Nanobody design against S-adenosylmethionine decarboxylase proenzyme

The target was the S-adenosylmethionine decarboxylase proenzyme from Cellulomonadaceae, possibly a single domain of it. The site combined loops with neighbouring strand and helix residues.

Target sequence: MPTDQVNRNLVYVFDVSGGDPALLDDETTVRTCIAQVVDRAGLTPLGETSHRFAPQGFSMATLLAESHLAVHTWPEEGTAYLTLTTCRAPSSGSFEEDTRSLLRETFSAAGVTVRTLL

Starting nanobody: EVQLQASGGGFVQPGGSLRLSCAASGYSISRYLMGWFRQAPGKEREFVSAINAVNPSYTYYADSVKGRFTISRDNSKNTVYLQMNSLRAEDTATYYCAPARRDRSSGRWEARGYWGQGTQVTVSS

This is the structural model for those sequences.
Amino acid sequence: MPTDQVNRNLVYVFDVSGGDPALLDDETTVRTCIAQVVDRAGLTPLGETSHRFAPQGFSMATLLAESHLAVHTWPEEGTAYLTLTTCRAPSSGSFEEDTRSLLRETFSAAGVTVRTLL
Amino acid sequence: EVQLQASGGGFVQPGGSLRLSCAASGYSISRYLMGWFRQAPGKEREFVSAINAVNPSYTYYADSVKGRFTISRDNSKNTVYLQMNSLRAEDTATYYCAPARRDRSSGRWEARGYWGQGTQVTVSS
């Protein structure tokens, strides 16, 4: 593909802290947020697996055409992290900052940090 | 030096009440999920209660104490509390406080880091 730009090992890790326990435990909230992240990255979801923990906590992994995304929440601690691995650069140059803001708003978090490998 | 000092134990009749305190020094508890654990002679240490660091209205209790015990915290005093009402003989134990976490694969609450000698609660008629 002449327009295709491939970065083989883009890895983003977003760490959420000080999040609302009820929002972190709400599966619909997490799934909606993940769908928005994938869409903003311009990536194509192929399938997913998930697990609800008792009495609270949720994990989900989404297989993407070019890689994968995983989210894990710990409502008891007010934390979560999201890892996105992709071989295709996100469509927006502001992807990191937009995703930080989305996560902060989604979980009413005190903070979100991002690390990018590569 | 980190210390967790549990206090407020004692002898009480069944149906009575006690209030335990756990004062921390050497670090701030404001960032930690804090818990109470107890151990009776000849038994393994068990989870009693925990309180969320971010929203202290989110509290967690072992089934055996739910409705009778209330955990709270006062971050300005670096202290966590356990109000124990309707005490029973089976509540007799040494009570410890510690930062806690929930192990996701087993669902068990685990004490993390250091806890002191604890405070003895004895419920007997």
């Amino acid at each position: 593909m002449p327009t295709d730009q491939v970065n083989r090992n883009l890895v983003y890790v977003f760490d959420v802290s000080g999040g609302d326990p009820a929002l972190l435990d709400d599966e619909t909230t997490v799934r909606t947020c993940i769908a928005q992240v994938v869409d903003r990255a311009g990536l194509t979801p192929l399938g997913e697996t998930s697990h609800r923990f008792a009495p609270q906590g949720f994990s989900m992994a989404t297989l993407l055409a070019e890689s994968h995304l995983a989210v894990h929440t710990w409502p008891e601690e007010g934390t979560a992290y999201l890892t996105l691995t992709t071989c295709r650069a996100p469509s927006s140059g502001s992807f990191e900052e937009d995703t930080r803001s989305l996560l902060r708003e989604t979980f009413s978090a005190a903070g979100v940090t991002v690390r990018t490998l590569l | 030096e980190v210390q967790l000092q549990a206090s407020g134990g004692g002898f009480v009749q069944p149906g009575g009440s006690l209030r335990l305190s756990c004062a921390a020094s050497g670090y701030s508890i404001s960032r930690y999920l804090m818990g109470w654990f107890r151990q009776a002679p000849g038994k393994e240490r068990e989870f009693v209660s925990a309180i969320n660091a971010v929203n202290p209205s989110y509290t967690y209790y072992a089934d055996s104490v739910k409705g009778r015990f209330t955990i709270s915290r006062d971050n300005s005093k670096n202290t966590v509390y356990l109000q124990m009402n309707s005490l029973r003989a089976e509540d007799t134990a040494t009570y410890y406080c510690a930062p806690a976490r929930r192990d996701r694969s087993s669902g068990r609450w685990e004490a993390r880091g250091y806890w002191g000698q604890g405070t003895q609660v004895t419920v007997s008629s």

The site took in target G18, G19 and P21, the stretch from F53 to S59, and the stretch from T73 to G78. Numbering is sequential along each chain, with no antibody scheme, and all mutations were in the binder. Every structure and change in binding described here was computed, not measured.

Round 1 combined Y58S in CDR2 with R104K in CDR3. The starting design had no reliable pose, so the old residues had no assignable contacts. The predicted outcome was a decline in binding. The variant was no easier to place, leaving the reason unknown.

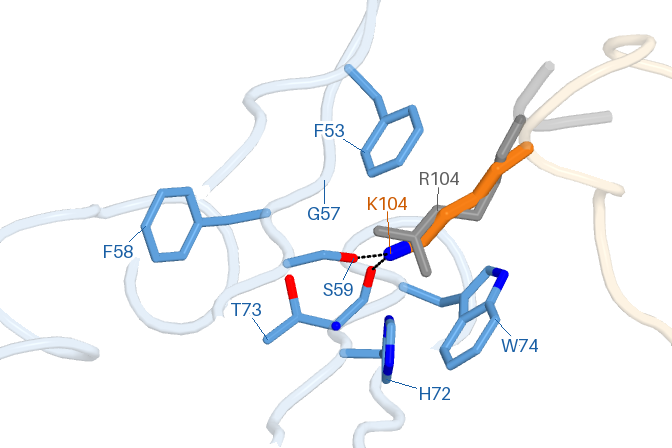
R104K is shown with target F53, S59, T73 and W74, with the old side chain gray, the new one orange and target residues blue. In every panel, a dashed line is a polar contact in that particular model; the description keeps to bonds found in a majority of the models.

Round 2 put larger side chains at two positions with no known contacts, through L33Y in CDR1 and G107K in CDR3. Applied to the start, these yielded a looser predicted binder, again without a dependable pose.

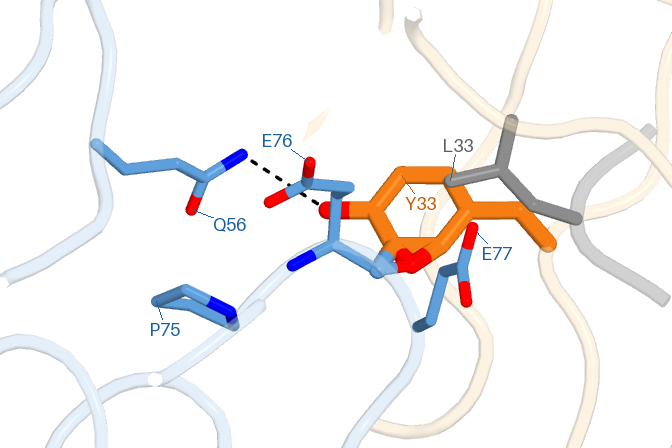
L33Y is shown with target Q56, P75, E76 and E77.

Round 3 made R104M, R108Y and W109F, removing two positive charges from the still unplaced CDR3. In the prediction, this appeared to compromise binding. No contacts could be trusted to explain it.

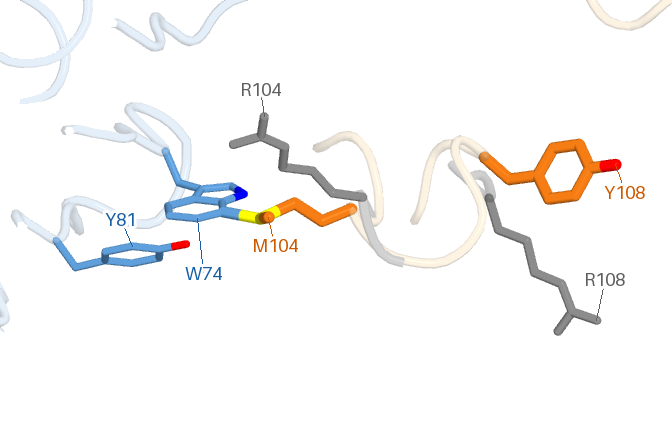
R104M and R108Y are shown with target W74 and Y81, with the old binder laid onto the new pose.

Round 4 replaced three CDR3 arginines of unknown role with R101I, R102K and R104V. Here the mutations lowered predicted binding, and the pose stayed uncertain.

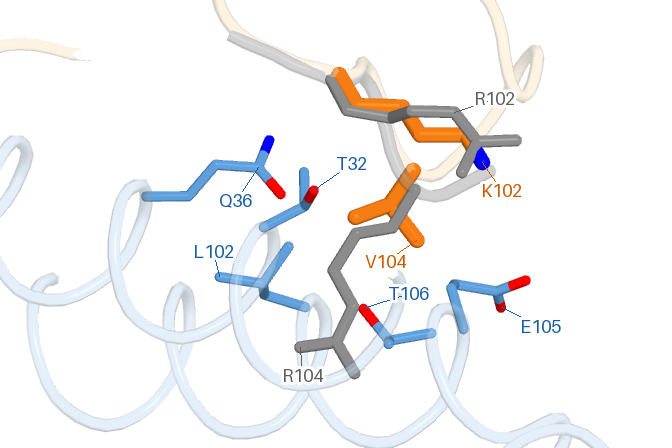
R104V and R102K are shown with target T32, Q36 and E105, with the old binder laid onto the new pose.

Round 5 combined N52D in CDR2 with R102P and R104G, none at a position with established contacts. The computed outcome, compared with the start, was a loss. Proline and glycine can reshape a loop, but there was no credible pose in which to check this.

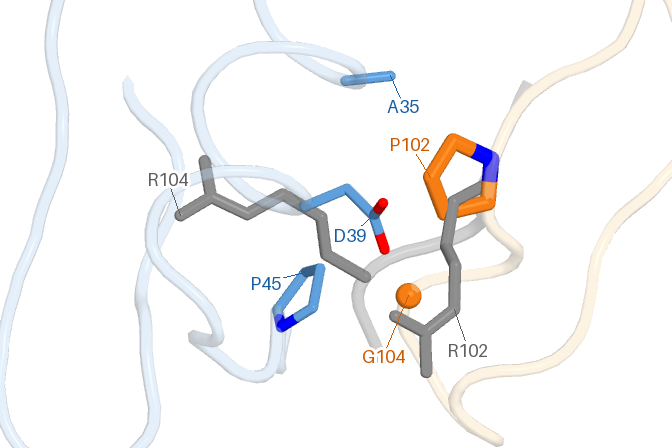
R104G and R102P are shown with target A35, D39 and P45, with the old binder laid onto the new pose.

Round 6 made N52K and R104F, adding a positive charge to CDR2 and taking one from CDR3, again with no known contacts at stake. The predicted result was a decline, and the binder's placement remained unresolved.

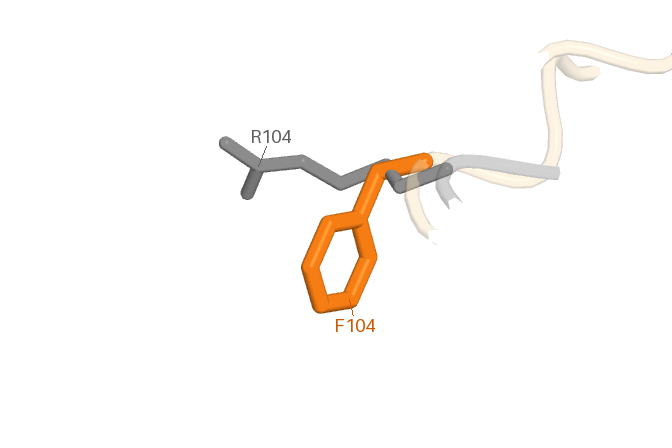
R104F is shown with the old binder laid onto the new pose and no target residue close enough to draw.

Round 7 made R104M and S105A at adjacent CDR3 positions whose partners were unknown. The pair yielded a looser predicted binder with no convincing pose, so the start remained the running best.

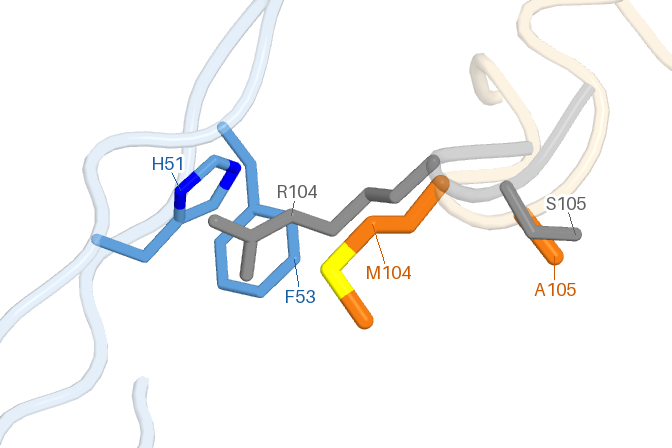
R104M and S105A are shown with target H51 and F53, with the old binder laid onto the new pose.

Round 8 swapped two polar CDR3 residues, neither with assigned contacts, for branched hydrophobic ones through R102V and S105I. This appeared to boost predicted binding, and both were carried forward. A pose emerged in which V102 rested against target P55 and E76, while I105 made no consistent contact. A compact nonpolar side chain plausibly suited the proline ring and the carbon stem of the glutamate, although the two mutations were not tested separately.

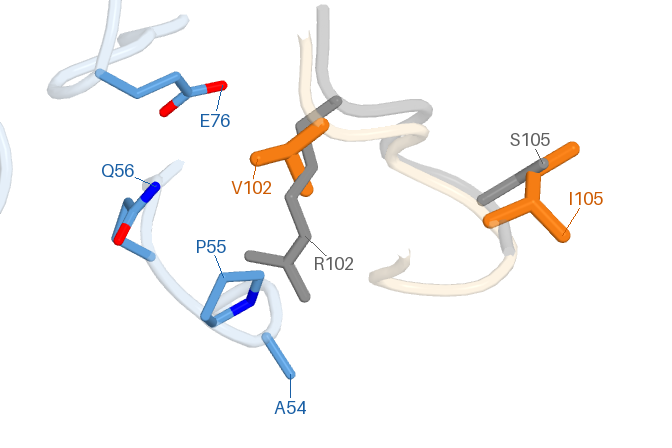
R102V and S105I are shown with target A54, P55, Q56 and E76.

Round 9 made Y58K, V102H and R104H. Y58 had hydrogen-bonded to target D20 and lain against D20, P21 and A22, while V102 had touched target P55 and E76. R104 had packed against target F53 and W74 and hydrogen-bonded to S59 and the T73 backbone. Here the mutations lowered predicted binding sharply, and the pose was no longer reliable. Arginine can lie against aromatic rings while donating hydrogen bonds, and the shorter histidine may have lacked the reach, but any of the three changes could have contributed.

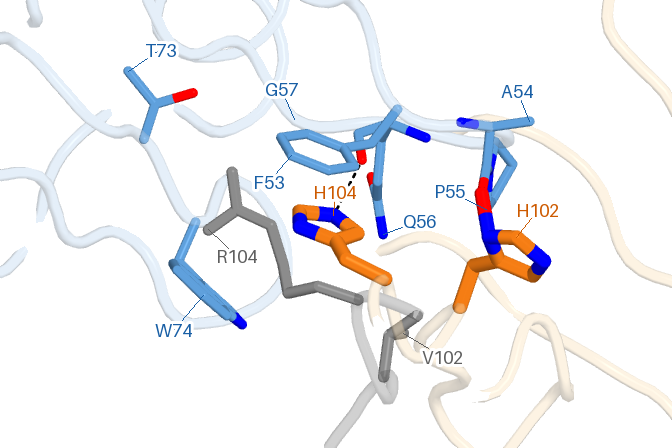
R104H and V102H are shown with target F53, P55, T73 and W74.

Round 10 changed CDR2 with A53K, N55D and Y58V. A53 and N55 had no persistent contacts, whereas Y58 covered target D20 to A22. Against the running best, the predicted outcome was a gain, and all three were kept. K53 formed a backbone-to-backbone hydrogen bond with target E76 and packed against E77. D55 met target P21, though it sat near the like charge of D20, and V58 only grazed P21. Elsewhere, binder N52 bonded to the target P75 backbone, L33 reached target E77, and W109 reached target P55. Closer seating of CDR2 against target P75 to E77 may have outweighed the lost tyrosine contacts.

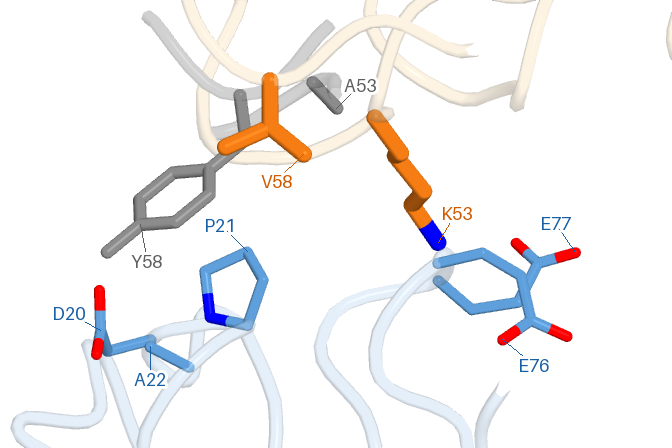
Y58V and A53K are shown with target D20, P21, A22, E76 and E77.

Round 11 made L33G, K53L and V102I. L33 had packed against target E76 and E77, K53 had held the same pair through its backbone bond and packing, and V102 had touched target P55 and E76. The predicted outcome was a decline. G33 lost its contacts, L53 kept those of the lysine, and I102 added target Q56 and a backbone hydrogen bond to E76. Binder R101 gained a salt bridge with target E77 and packing on W74 and E77, while Y60 left target E76 and W109 left target P55. Stripping the side chain from position 33 was a plausible cost that the new contacts did not repay.

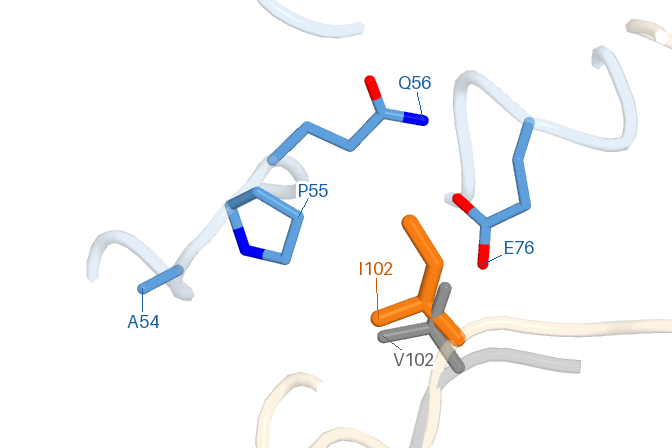
V102I is shown with target A54, P55, Q56 and E76.

Round 12 made V54L, D55S and G107S. V54 had rested on target G18, D55 had sat on target P21 near D20, and G107 had brushed target A54 and P55. The set yielded a looser predicted binder. L54 spread onto target P21 and G78, S107 bonded to the target A54 backbone, and S55 lost contact. Binder V58 settled onto target P21. K53 gained a salt bridge with target E77 but lost its packing there and its backbone bond to E76, and N52 lost its bond to target P75. The bulkier leucine may have shifted CDR2 away from backbone bonds that mattered more than the added contacts.

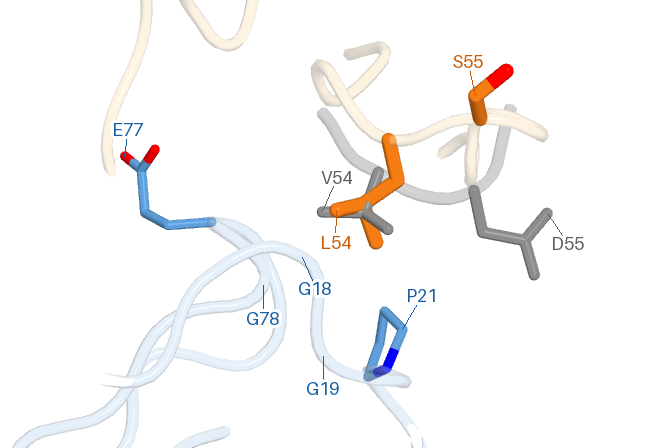
V54L and D55S are shown with target G18, G19, P21, E77 and G78.

Round 13 made L33P, K53A and R101F. L33 and K53 had both engaged target E76 and E77, and R101 had no stable partner. The mutations appeared to boost predicted binding and became part of the running best. P33 kept the leucine's contacts, and A53, the original residue, kept both the backbone bond and the packing, suggesting that the lysine's charge was dispensable. F101 only skimmed target E77, while Y60 lost target E76 and W109 lost target P55. The contacts did not explain the gain, though proline may have stiffened CDR1.

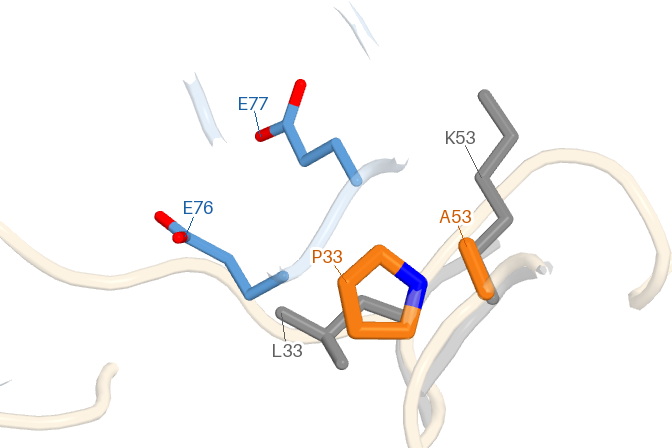
K53A and L33P are shown with target E76 and E77.

Round 14 made D55G and R112I. D55 had packed against target P21, and R112 in CDR3 had formed a salt bridge with target E77. Here the pair lowered predicted binding by a large margin. Neither new residue held a contact, and binder N52 lost its packing on target P21 and its bonds to the P75 and E76 backbone. Binder Y32 picked up a hydrogen bond and packing with target E77. The missing salt bridge, a more flexible CDR2, or both probably accounted for the drop.

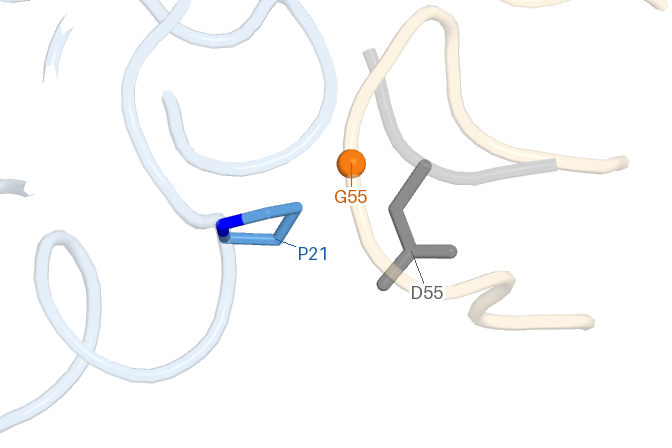
D55G is shown with target P21.

Round 15 made V54K and R104V. V54 had lain against target G18, and R104 had packed against target F53 and W74 while bonding to the T73 backbone. Relative to the running best, the predicted outcome was a heavy loss, with no trustworthy pose. Valine could supply neither the arginine's reach nor its side-chain hydrogen bonds, and lysine may have fitted poorly against the glycine loop.

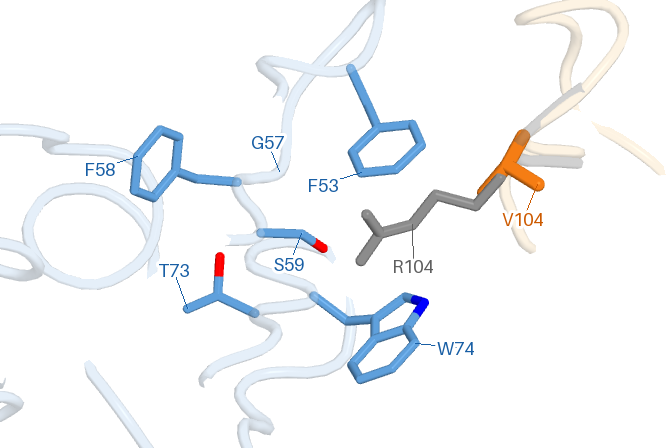
R104V is shown with target F53, S59, T73 and W74, with the variant laid onto the earlier design's pose.

The best design overall came from round 13 and carried L33P, N55D, Y58V, R101F, R102V and S105I. Its predicted binding was far better than that of the start, and its interface was modelled with moderate confidence.

Final nanobody: EVQLQASGGGFVQPGGSLRLSCAASGYSISRYPMGWFRQAPGKEREFVSAINAVDPSVTYYADSVKGRFTISRDNSKNTVYLQMNSLRAEDTATYYCAPAFVDRISGRWEARGYWGQGTQVTVSS

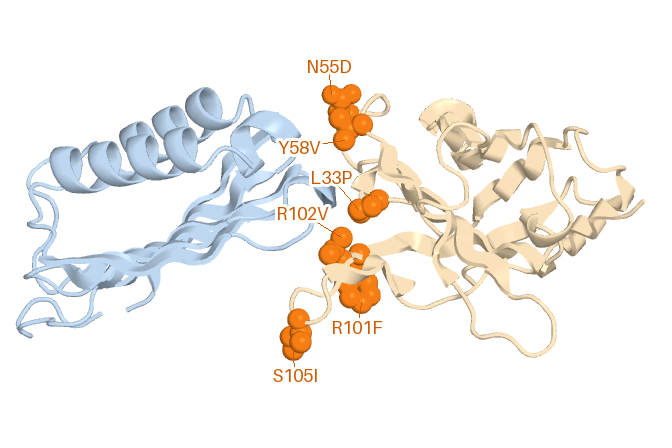
The whole final complex is shown with the target pale blue, the binder pale orange and side chains that differ from the start as orange spheres.

The predictions favored a binder that gripped target P75 to E77 largely through backbone hydrogen bonds and packing. Binder N52 bonded to the P75 and E76 backbone, position 53 paired backbone to backbone with E76 and needed no more than alanine, and P33 and W109 packed alongside. Compact side chains suited the flanks, with V54 on target G18, D55 on target P21, and V102 against target P55 and E76. Arginine was favored at 104, against target F53, W74 and the T73 backbone, and at 112, opposite target E77.

The predictions argued most consistently against replacing R104, since every variant that did so fared worse, although each carried other mutations too. With the same caveat, they disfavored glycine at 33, glycine or serine at 55, longer side chains at 54, and loss of the R112 charge. Extra contacts did not help when they came at the expense of the CDR2 backbone bonds.